# Reading a nanobody interface with a BadM/Rrf2 family regulator

The target is a BadM/Rrf2 family transcriptional regulator from Actinomycetes: MRIGEGVEWGLHCCLTLAWLGEEPVSTAKFATLFELPPAYLKKRLQALVRAGILTSTPGAKGGFLLARPPERITLMDVVTALEGPDEAFRCTEIRQRGVEPSPEFARPCGVAAAMRKAELAWRRELAAQSVADLVAAAPPGAAARMRQRYARL

The starting binder is a nanobody (VHH): QVQLVESGGGVVQPGRSLRLSCAASGFTEYIFRMGWYRQAPGKQRELVARINVVTGRTNYADSVKGRFTISRDNSKNTMYLQMNSLKPEDTAVYYCAARALGDDPNSADYWGQGTQVTVSS

Here is the predicted structure of the unmutated complex.
């Protein structure tokens, strides 16, 4: 199981918007800041708008903003928006197919239960952390350096 | 999904110049980095020059700084390596490489088949 690079870049977009406050940031500006193709970022930014994490303002002075305060945007919100809500692990109930057909296999298998427990722990951790927590955990001066880079665009 | 085709290799005398080209085709929209690598017989492939295709920022191996220049023509999806003041040590197969972001899977590297550059008197 892997978290896609799109989730990581989505989180960086949210963090940048939190640092810049009320400054809308366009796809083109994000592309230059991150040195990434605008089409790649646009797809991710639009998914975040559909999920209610970002808002989009049209026009020459438009761009993206956080739709809610950074403390109300969890890392799990971003994962769900960009990877979808589906489970990371699927058990096909292999015990029913090849070993011993019996009513005891009507319950979830022990392998599936263990993997769901691990996935739930992973999801709980991401849901417990917010974009505001990322702001608080950032190295000293990170926000100021990003504001300086942005001003020079 | 991305194909890279090198051209411009050949045999040249020391001190002369050569220009390599790399044409990219296929789904090039997510390419963010392109570069040239080289491999001499019996040696590992090494970075020669790299360019970020969004910003134009470049990076060069120390051994080629001041002699080689990487550039890109966005309108033709073509990257170039201008190689001046060539030395016998520059003899190698030169590979075009690109790194592209992906929707599924993540980033992937793409390589050309290589073009031979031989510098000999």
């Amino acid at each position: 199981m892997r978290i896609g690079e799109g989730v990581e870049w989505g989180l960086h977009c949210c963090l940048t918007l939190a640092w810049l406050g009320e400054e809308p940031v366009s796809t083109a500006k994000f592309a230059t800041l991150f040195e990434l193709p605008p089409a790649y970022l646009k797809k991710r930014l639009q998914a975040l708008v559909r999920a209610g994490i970002l808002t989009s303002t049209p026009g020459a002075k438009g761009g993206f903003l956080l739709a809610r305060p950074p403390e109300r945007i969890t890392l799990m919100d971003v994962v769900t928006a960009l990877e979808g809500p589906d489970e990371a692990f699927r058990c096909t109930e292999i015990r029913q197919r090849g070993v011993e057909p019996s009513p005891e296999f009507a319950r979830p298998c022990g392998v599936a239960a263990a993997m769901r427990k691990a996935e739930l722990a992973w999801r709980r951790e991401l849901a417990a952390q917010s974009v505001a927590d990322l702001v608080a955990a950032a190295p000293p001066g990170a926000a100021a350096r990003m504001r300086q880079r942005y001003a020079r665009l | 999904q991305v194909q890279l085709v090198e051209s411009g290799g050949g045999v040249v005398q020391p001190g002369r110049s050569l220009r390599l080209s790399c044409a990219a085709s296929g789904f090039t929209e997510y390419i963010f980095r392109m570069g040239w690598y080289r491999q001499a017989p019996g040696k590992q492939r090494e970075l020669v020059a790299r360019i970020n295709v969004v910003t134009g920022r470049t990076n060069y191996a120390d051994s080629v700084k001041g002699r080689f220049t990487i550039s890109r023509d966005n309108s033709k999806n073509t990257m170039y390596l201008q190689m001046n003041s060539l030395k016998p040590e520059d003899t190698a197969v030169y590979y075009c490489a690109a790194r592209a972001l992906g929707d599924d899977p993540n980033s992937a590297d793409y390589w050309g088949q290589g073009t031979q550059v031989t510098v000999s008197s």

Numbering is sequential along each chain and follows no antibody scheme. The site on the target includes acidic Glu5 and Glu35, a largely nonpolar patch of Leu36, Pro37, Ala39 and Tyr40, and basic Lys43 and Arg44. Initially, the binder's CDR1 loop rests on the patch, CDR2 gathers around Glu35, and CDR3 spans Glu5, the patch and the basic pair.

All structures here are computer models, and all effects on binding are predicted from them rather than measured. Each mutant is compared with its parent, the best design so far.

## 1. Aspartate 103 to glutamate

What does lengthening this acidic CDR3 side chain do? Predicted binding is essentially unchanged, so the parent stays. Either residue forms salt bridges with target Lys43 and Arg44, whose flexible side chains probably accommodate the extra methylene.

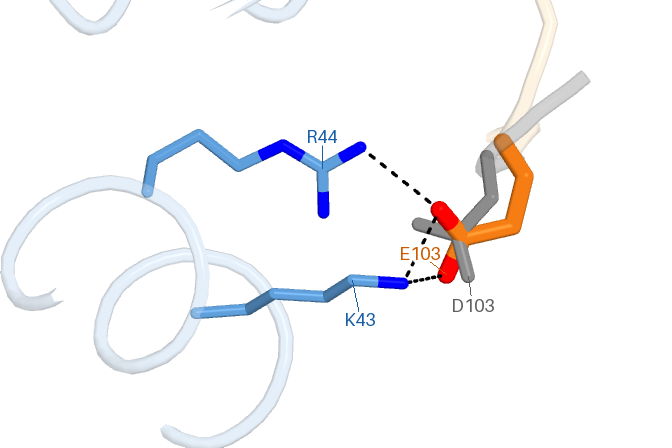
Binder aspartate 103 to glutamate is shown with the old side chain in gray, the new in orange, and target Lys43 and Arg44 in blue. These views use one predicted model apiece and draw its polar contacts as dashes; only those that persist from model to model count as bonds in the text.

## 2. Phenylalanine 32 to tyrosine, proline 105 to glycine

What if CDR1 gains a hydroxyl while CDR3 trades proline for glycine? The pair is predicted to boost binding, and this mutant becomes the parent.

Tyr32 lies against target Leu36 and Pro37, as phenylalanine did. Pro105 had no consistent partner, whereas the Gly105 backbone hydrogen-bonds to target Tyr40. Glycine has an amide hydrogen and a backbone freedom that proline lacks, which may let the loop settle differently. The gain comes even though binder Asp103 loses both salt bridges and Leu101 leaves target Leu36. Neither substitution can be credited alone.

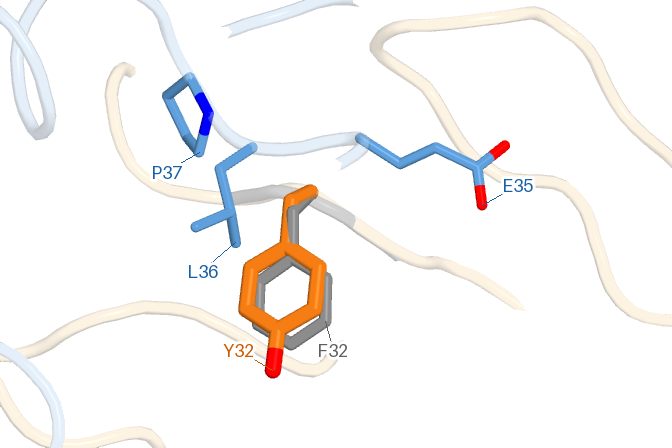
Binder phenylalanine 32 to tyrosine is shown with target Glu35, Leu36 and Pro37.

## 3. Leucine 101 to threonine

How does a smaller, more polar residue fare here in CDR3? It leaves predicted binding about level, and Leu101 is kept. Threonine still touches target Pro37 and Tyr40. Elsewhere, binder Arg99 gains a salt bridge to target Glu5 while binder Glu29 parts from target Ala39, changes that may offset each other.

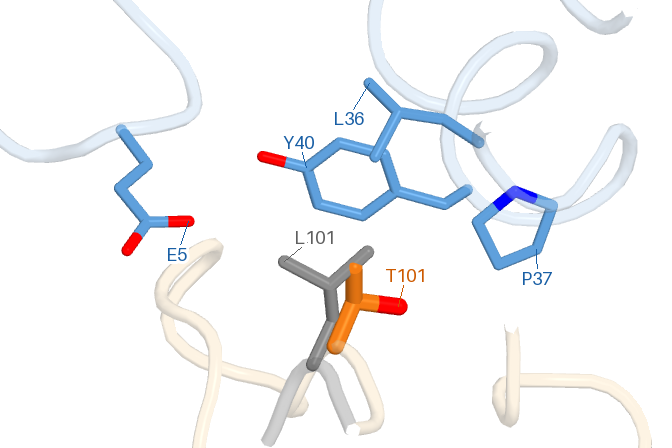
Binder leucine 101 to threonine appears with target Glu5, Leu36, Pro37 and Tyr40.

## 4. Tyrosine 30 to phenylalanine, glycine 105 to alanine

What follows from removing a hydroxyl in CDR1 and adding a methyl in CDR3? Together they are predicted to diminish binding sharply, and neither is kept.

In the parent, Tyr30 rests on target Ala39 and Tyr40, and the Gly105 backbone bonds to that same tyrosine. The mutant cannot be placed reliably on the target. Alanine may restrict the loop's shape, but the missing hydroxyl could also matter.

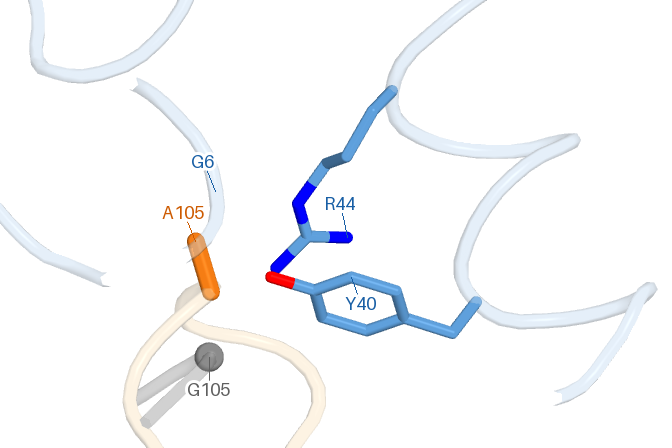
Binder glycine 105 to alanine is drawn with target Gly6, Tyr40 and Arg44.

## 5. Threonine 55 to lysine

How does a positive charge in CDR2 fare beside target Glu35? It is predicted to diminish binding greatly, so Thr55 stays. Threonine both touches Glu35 and hydrogen-bonds to it, while the lysine mutant has no dependable modelled position. An opposite charge on a long, flexible chain apparently cannot replace that close fit.

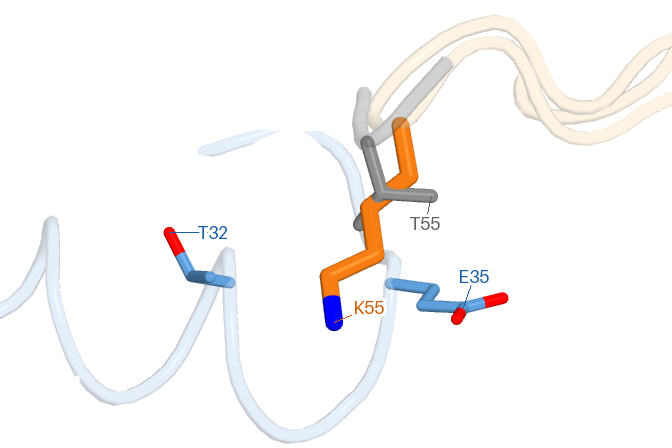
Binder threonine 55 to lysine is shown with target Thr32 and Glu35.

## 6. Tyrosine 32 to phenylalanine, glycine 105 to tyrosine

What if position 32 reverts while position 105 takes an aromatic ring? Predicted binding is much diminished, and the parent stands.

The mutant's placement is too uncertain to yield contacts. Phenylalanine covered target Leu36 and Pro37 in the starting design, so suspicion leans toward Tyr105, which may crowd the spot where glycine bonds to target Tyr40. This pair does not isolate the cause.

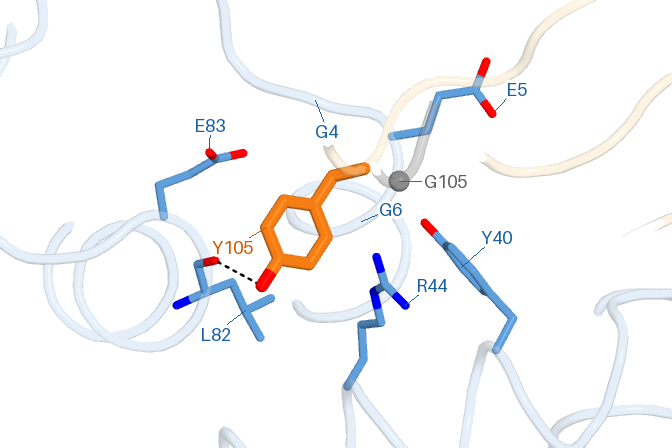
Binder glycine 105 to tyrosine appears among target residues including Glu5, Gly6, Tyr40 and Arg44.

## 7. Tyrosine 32 to aspartate, arginine 99 to tyrosine

What comes of an acid in CDR1 and a new ring in CDR3? The combination is predicted to diminish binding severely and is set aside.

No trustworthy complex emerges. Aspartate is probably a poor replacement for a ring lying on the target's nonpolar Leu36 and Pro37. Binder Arg99 has no lasting target contact in the parent, though replacing it could affect the loop.

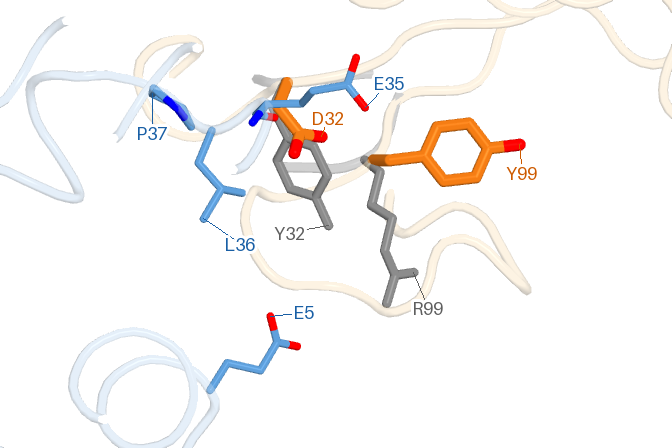
Binder tyrosine 32 to aspartate and arginine 99 to tyrosine are laid onto the parent's pose, with target Glu5, Glu35, Leu36 and Pro37.

## 8. Tyrosine 32 to serine

And if position 32 alone becomes small and polar? Serine is predicted to diminish binding, so Tyr32 remains. The mutant's docking is uncertain, but serine presumably offers too little surface to cover target Leu36 and Pro37 as a ring does.

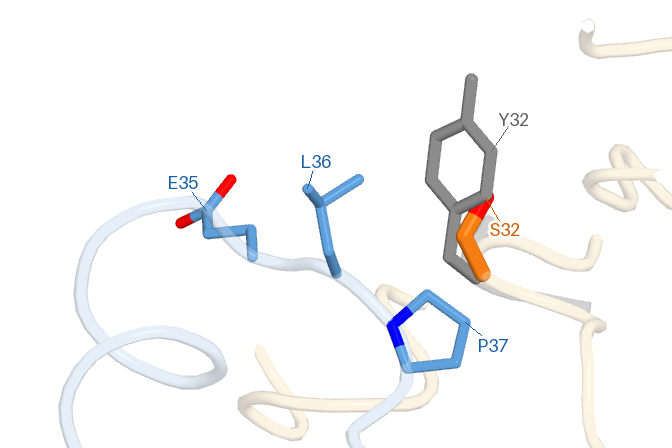
Binder tyrosine 32 to serine is drawn with target Glu35, Leu36 and Pro37.

## 9. Asparagine 52 to serine

What does a shorter polar side chain do at this CDR2 position? It diminishes predicted binding, and the parent is retained. Asn52 leans on target Glu35 and hydrogen-bonds to its backbone. Serine may fall short of that residue, although there is no reliable model of the complex to confirm this.

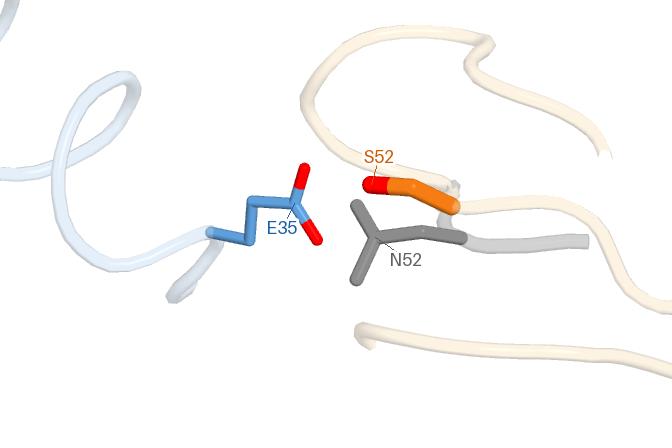
Binder asparagine 52 to serine is shown with target Glu35.

## 10. Leucine 101 to phenylalanine

How does an aromatic ring compare with leucine in CDR3? It is predicted to boost binding, and Phe101 joins the parent.

The ring keeps leucine's contacts with target Pro37 and Tyr40 and extends to Glu5 and Leu36. Threonine reached the same two residues as leucine and ranked similarly, so broader coverage is a plausible source of the gain.

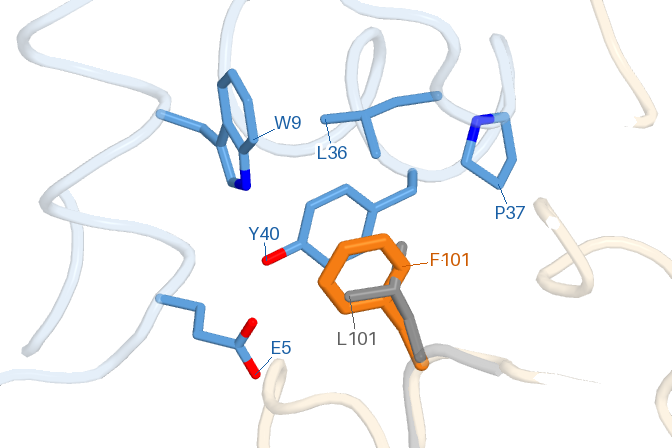
Binder leucine 101 to phenylalanine appears with target Glu5, Trp9, Leu36, Pro37 and Tyr40.

## 11. Valine 54 to tyrosine, asparagine 106 to phenylalanine

What about further rings in CDR2 and CDR3? These are predicted to diminish binding strongly, and both are dropped.

In the parent, Val54 nestles against target Ala31, Glu35 and Leu36, while Asn106 hydrogen-bonds to the backbone of target Glu5. The mutant finds no convincing placement. Tyrosine may be too bulky, and phenylalanine's side chain cannot make that bond, but their shares are unresolved.

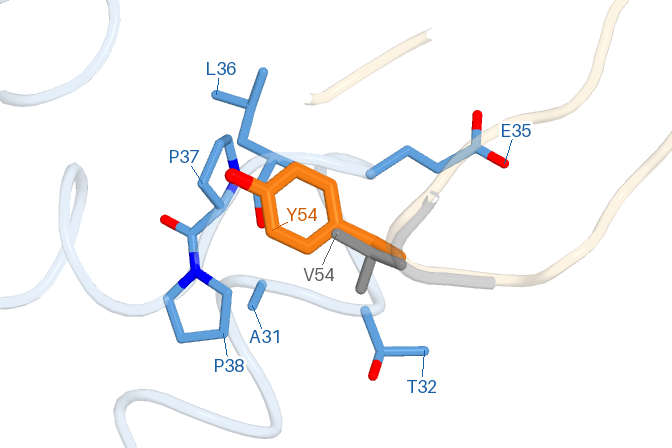
Binder valine 54 to tyrosine is laid onto the parent's pose, with target Ala31, Thr32 and Glu35 through Pro38.

## 12. Arginine 57 to tyrosine

What happens when this CDR2 charge gives way to a ring? Binding is predicted to diminish, so Arg57 stays. Its salt bridge with target Glu35 is replaced by a glancing contact, and binder Thr55 also loses its hydrogen bond to Glu35. Arginine may both balance the acid's charge and hold it in position for threonine.

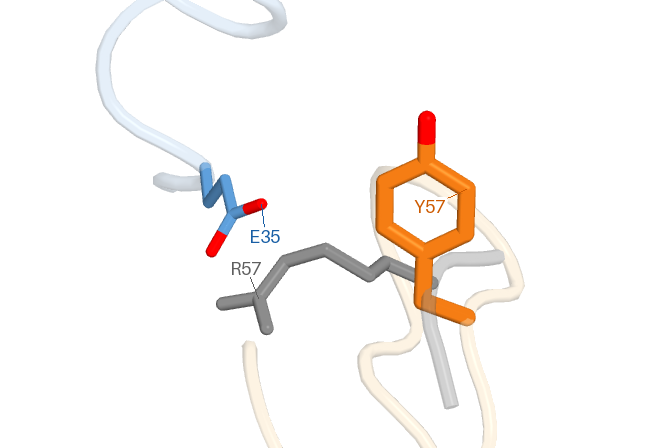
Binder arginine 57 to tyrosine is drawn with target Glu35.

## 13. Asparagine 106 to phenylalanine

How does this substitution behave with Val54 left in place? Even alone, it is predicted to diminish binding greatly, and Asn106 is kept.

Phe106 touches target Arg2 and Gly4 but gives up the hydrogen bond to the Glu5 backbone, apparently a poor exchange. This substitution could account for the result of mutant 11, so the effect of Tyr54 remains unknown.

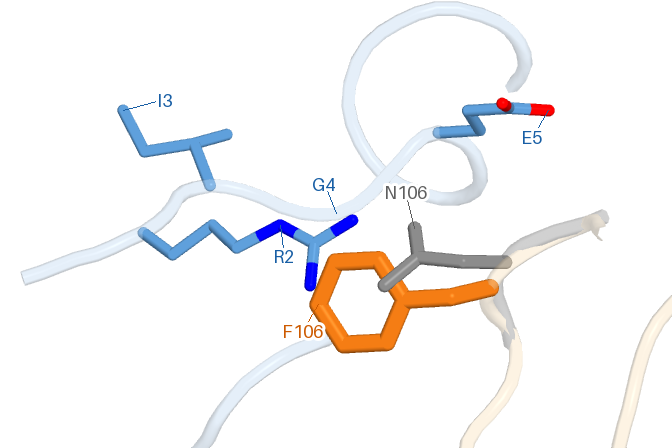
Binder asparagine 106 to phenylalanine appears with target Arg2, Ile3, Gly4 and Glu5.

## 14. Asparagine 52 to glutamine

What if this CDR2 amide extends by one carbon? The substitution is predicted to boost binding and is carried forward.

Gln52 still lies against target Glu35 but lacks asparagine's hydrogen bond to its backbone, so the contacts do not explain the gain. Taken with serine, the result hints that reach matters more here than that particular bond.

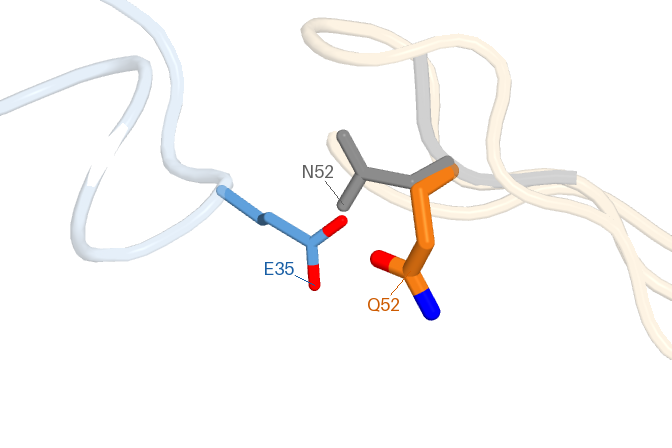
Binder asparagine 52 to glutamine is shown with target Glu35.

## 15. Threonine 55 to asparagine, arginine 57 to glycine

How does CDR2 respond to an amide at 55 and glycine at 57? Predicted binding diminishes steeply, and the parent holds.

Asn55 keeps a hydrogen bond to target Glu35 but lacks threonine's snug contact with Thr32 and Glu35, and Gly57 cannot form the salt bridge. Binder Gln52 and Val54 also lose contact with target Glu35 and Ala31, respectively. The whole loop seems to loosen, though neither substitution is isolated.

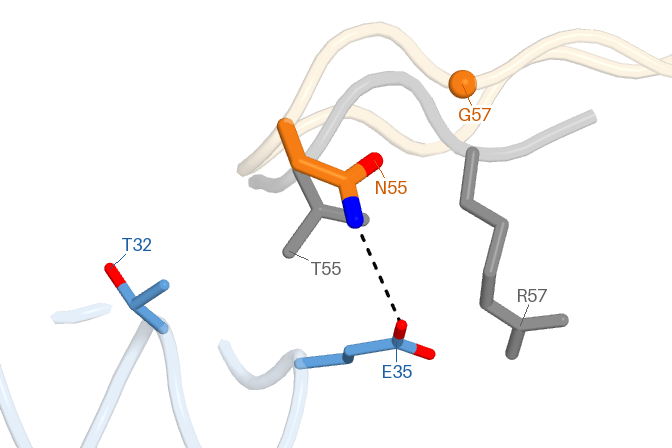
Binder threonine 55 to asparagine and arginine 57 to glycine are drawn with target Thr32 and Glu35.

## What this target wants

The best design overall is mutant 14: QVQLVESGGGVVQPGRSLRLSCAASGFTEYIYRMGWYRQAPGKQRELVARIQVVTGRTNYADSVKGRFTISRDNSKNTMYLQMNSLKPEDTAVYYCAARAFGDDGNSADYWGQGTQVTVSS

It carries Tyr32, Gln52, Phe101 and Gly105 and is predicted to bind far better than the starting design. Confidence in its modelled interface is moderate.

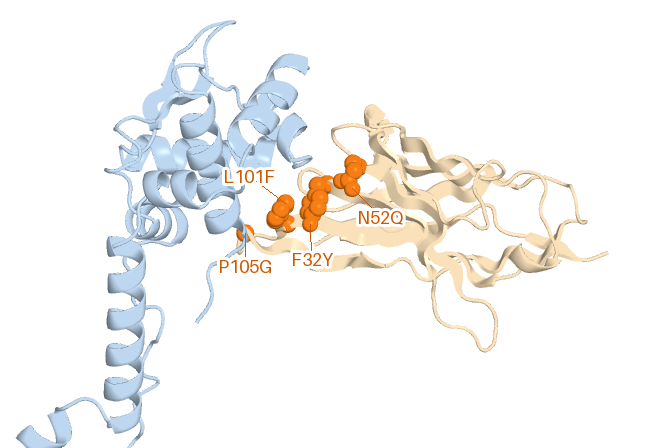
The final complex shows the target in pale blue, the binder in pale orange, and side chains that differ from the start as orange spheres.

Over the target's nonpolar patch, the predictions favor aromatic binder residues at 32 and 101, with Tyr30 alongside. Around target Glu35, they favor glutamine at 52, compact threonine at 55 and positively charged arginine at 57, with Val54 packed nearby. In CDR3, they favor Asn106, which joins Ser107 in hydrogen-bonding to target Glu5. Gly105, bonding to target Tyr40, also belongs to the favored design, although that position never changes alone.

The predictions argue against small polar residues at 32, serine at 52, lysine at 55, losing the charge at 57 and phenylalanine at 106, and more tentatively against enlarging Gly105. Salt bridges to target Lys43 and Arg44 appear dispensable, since the best design does without them.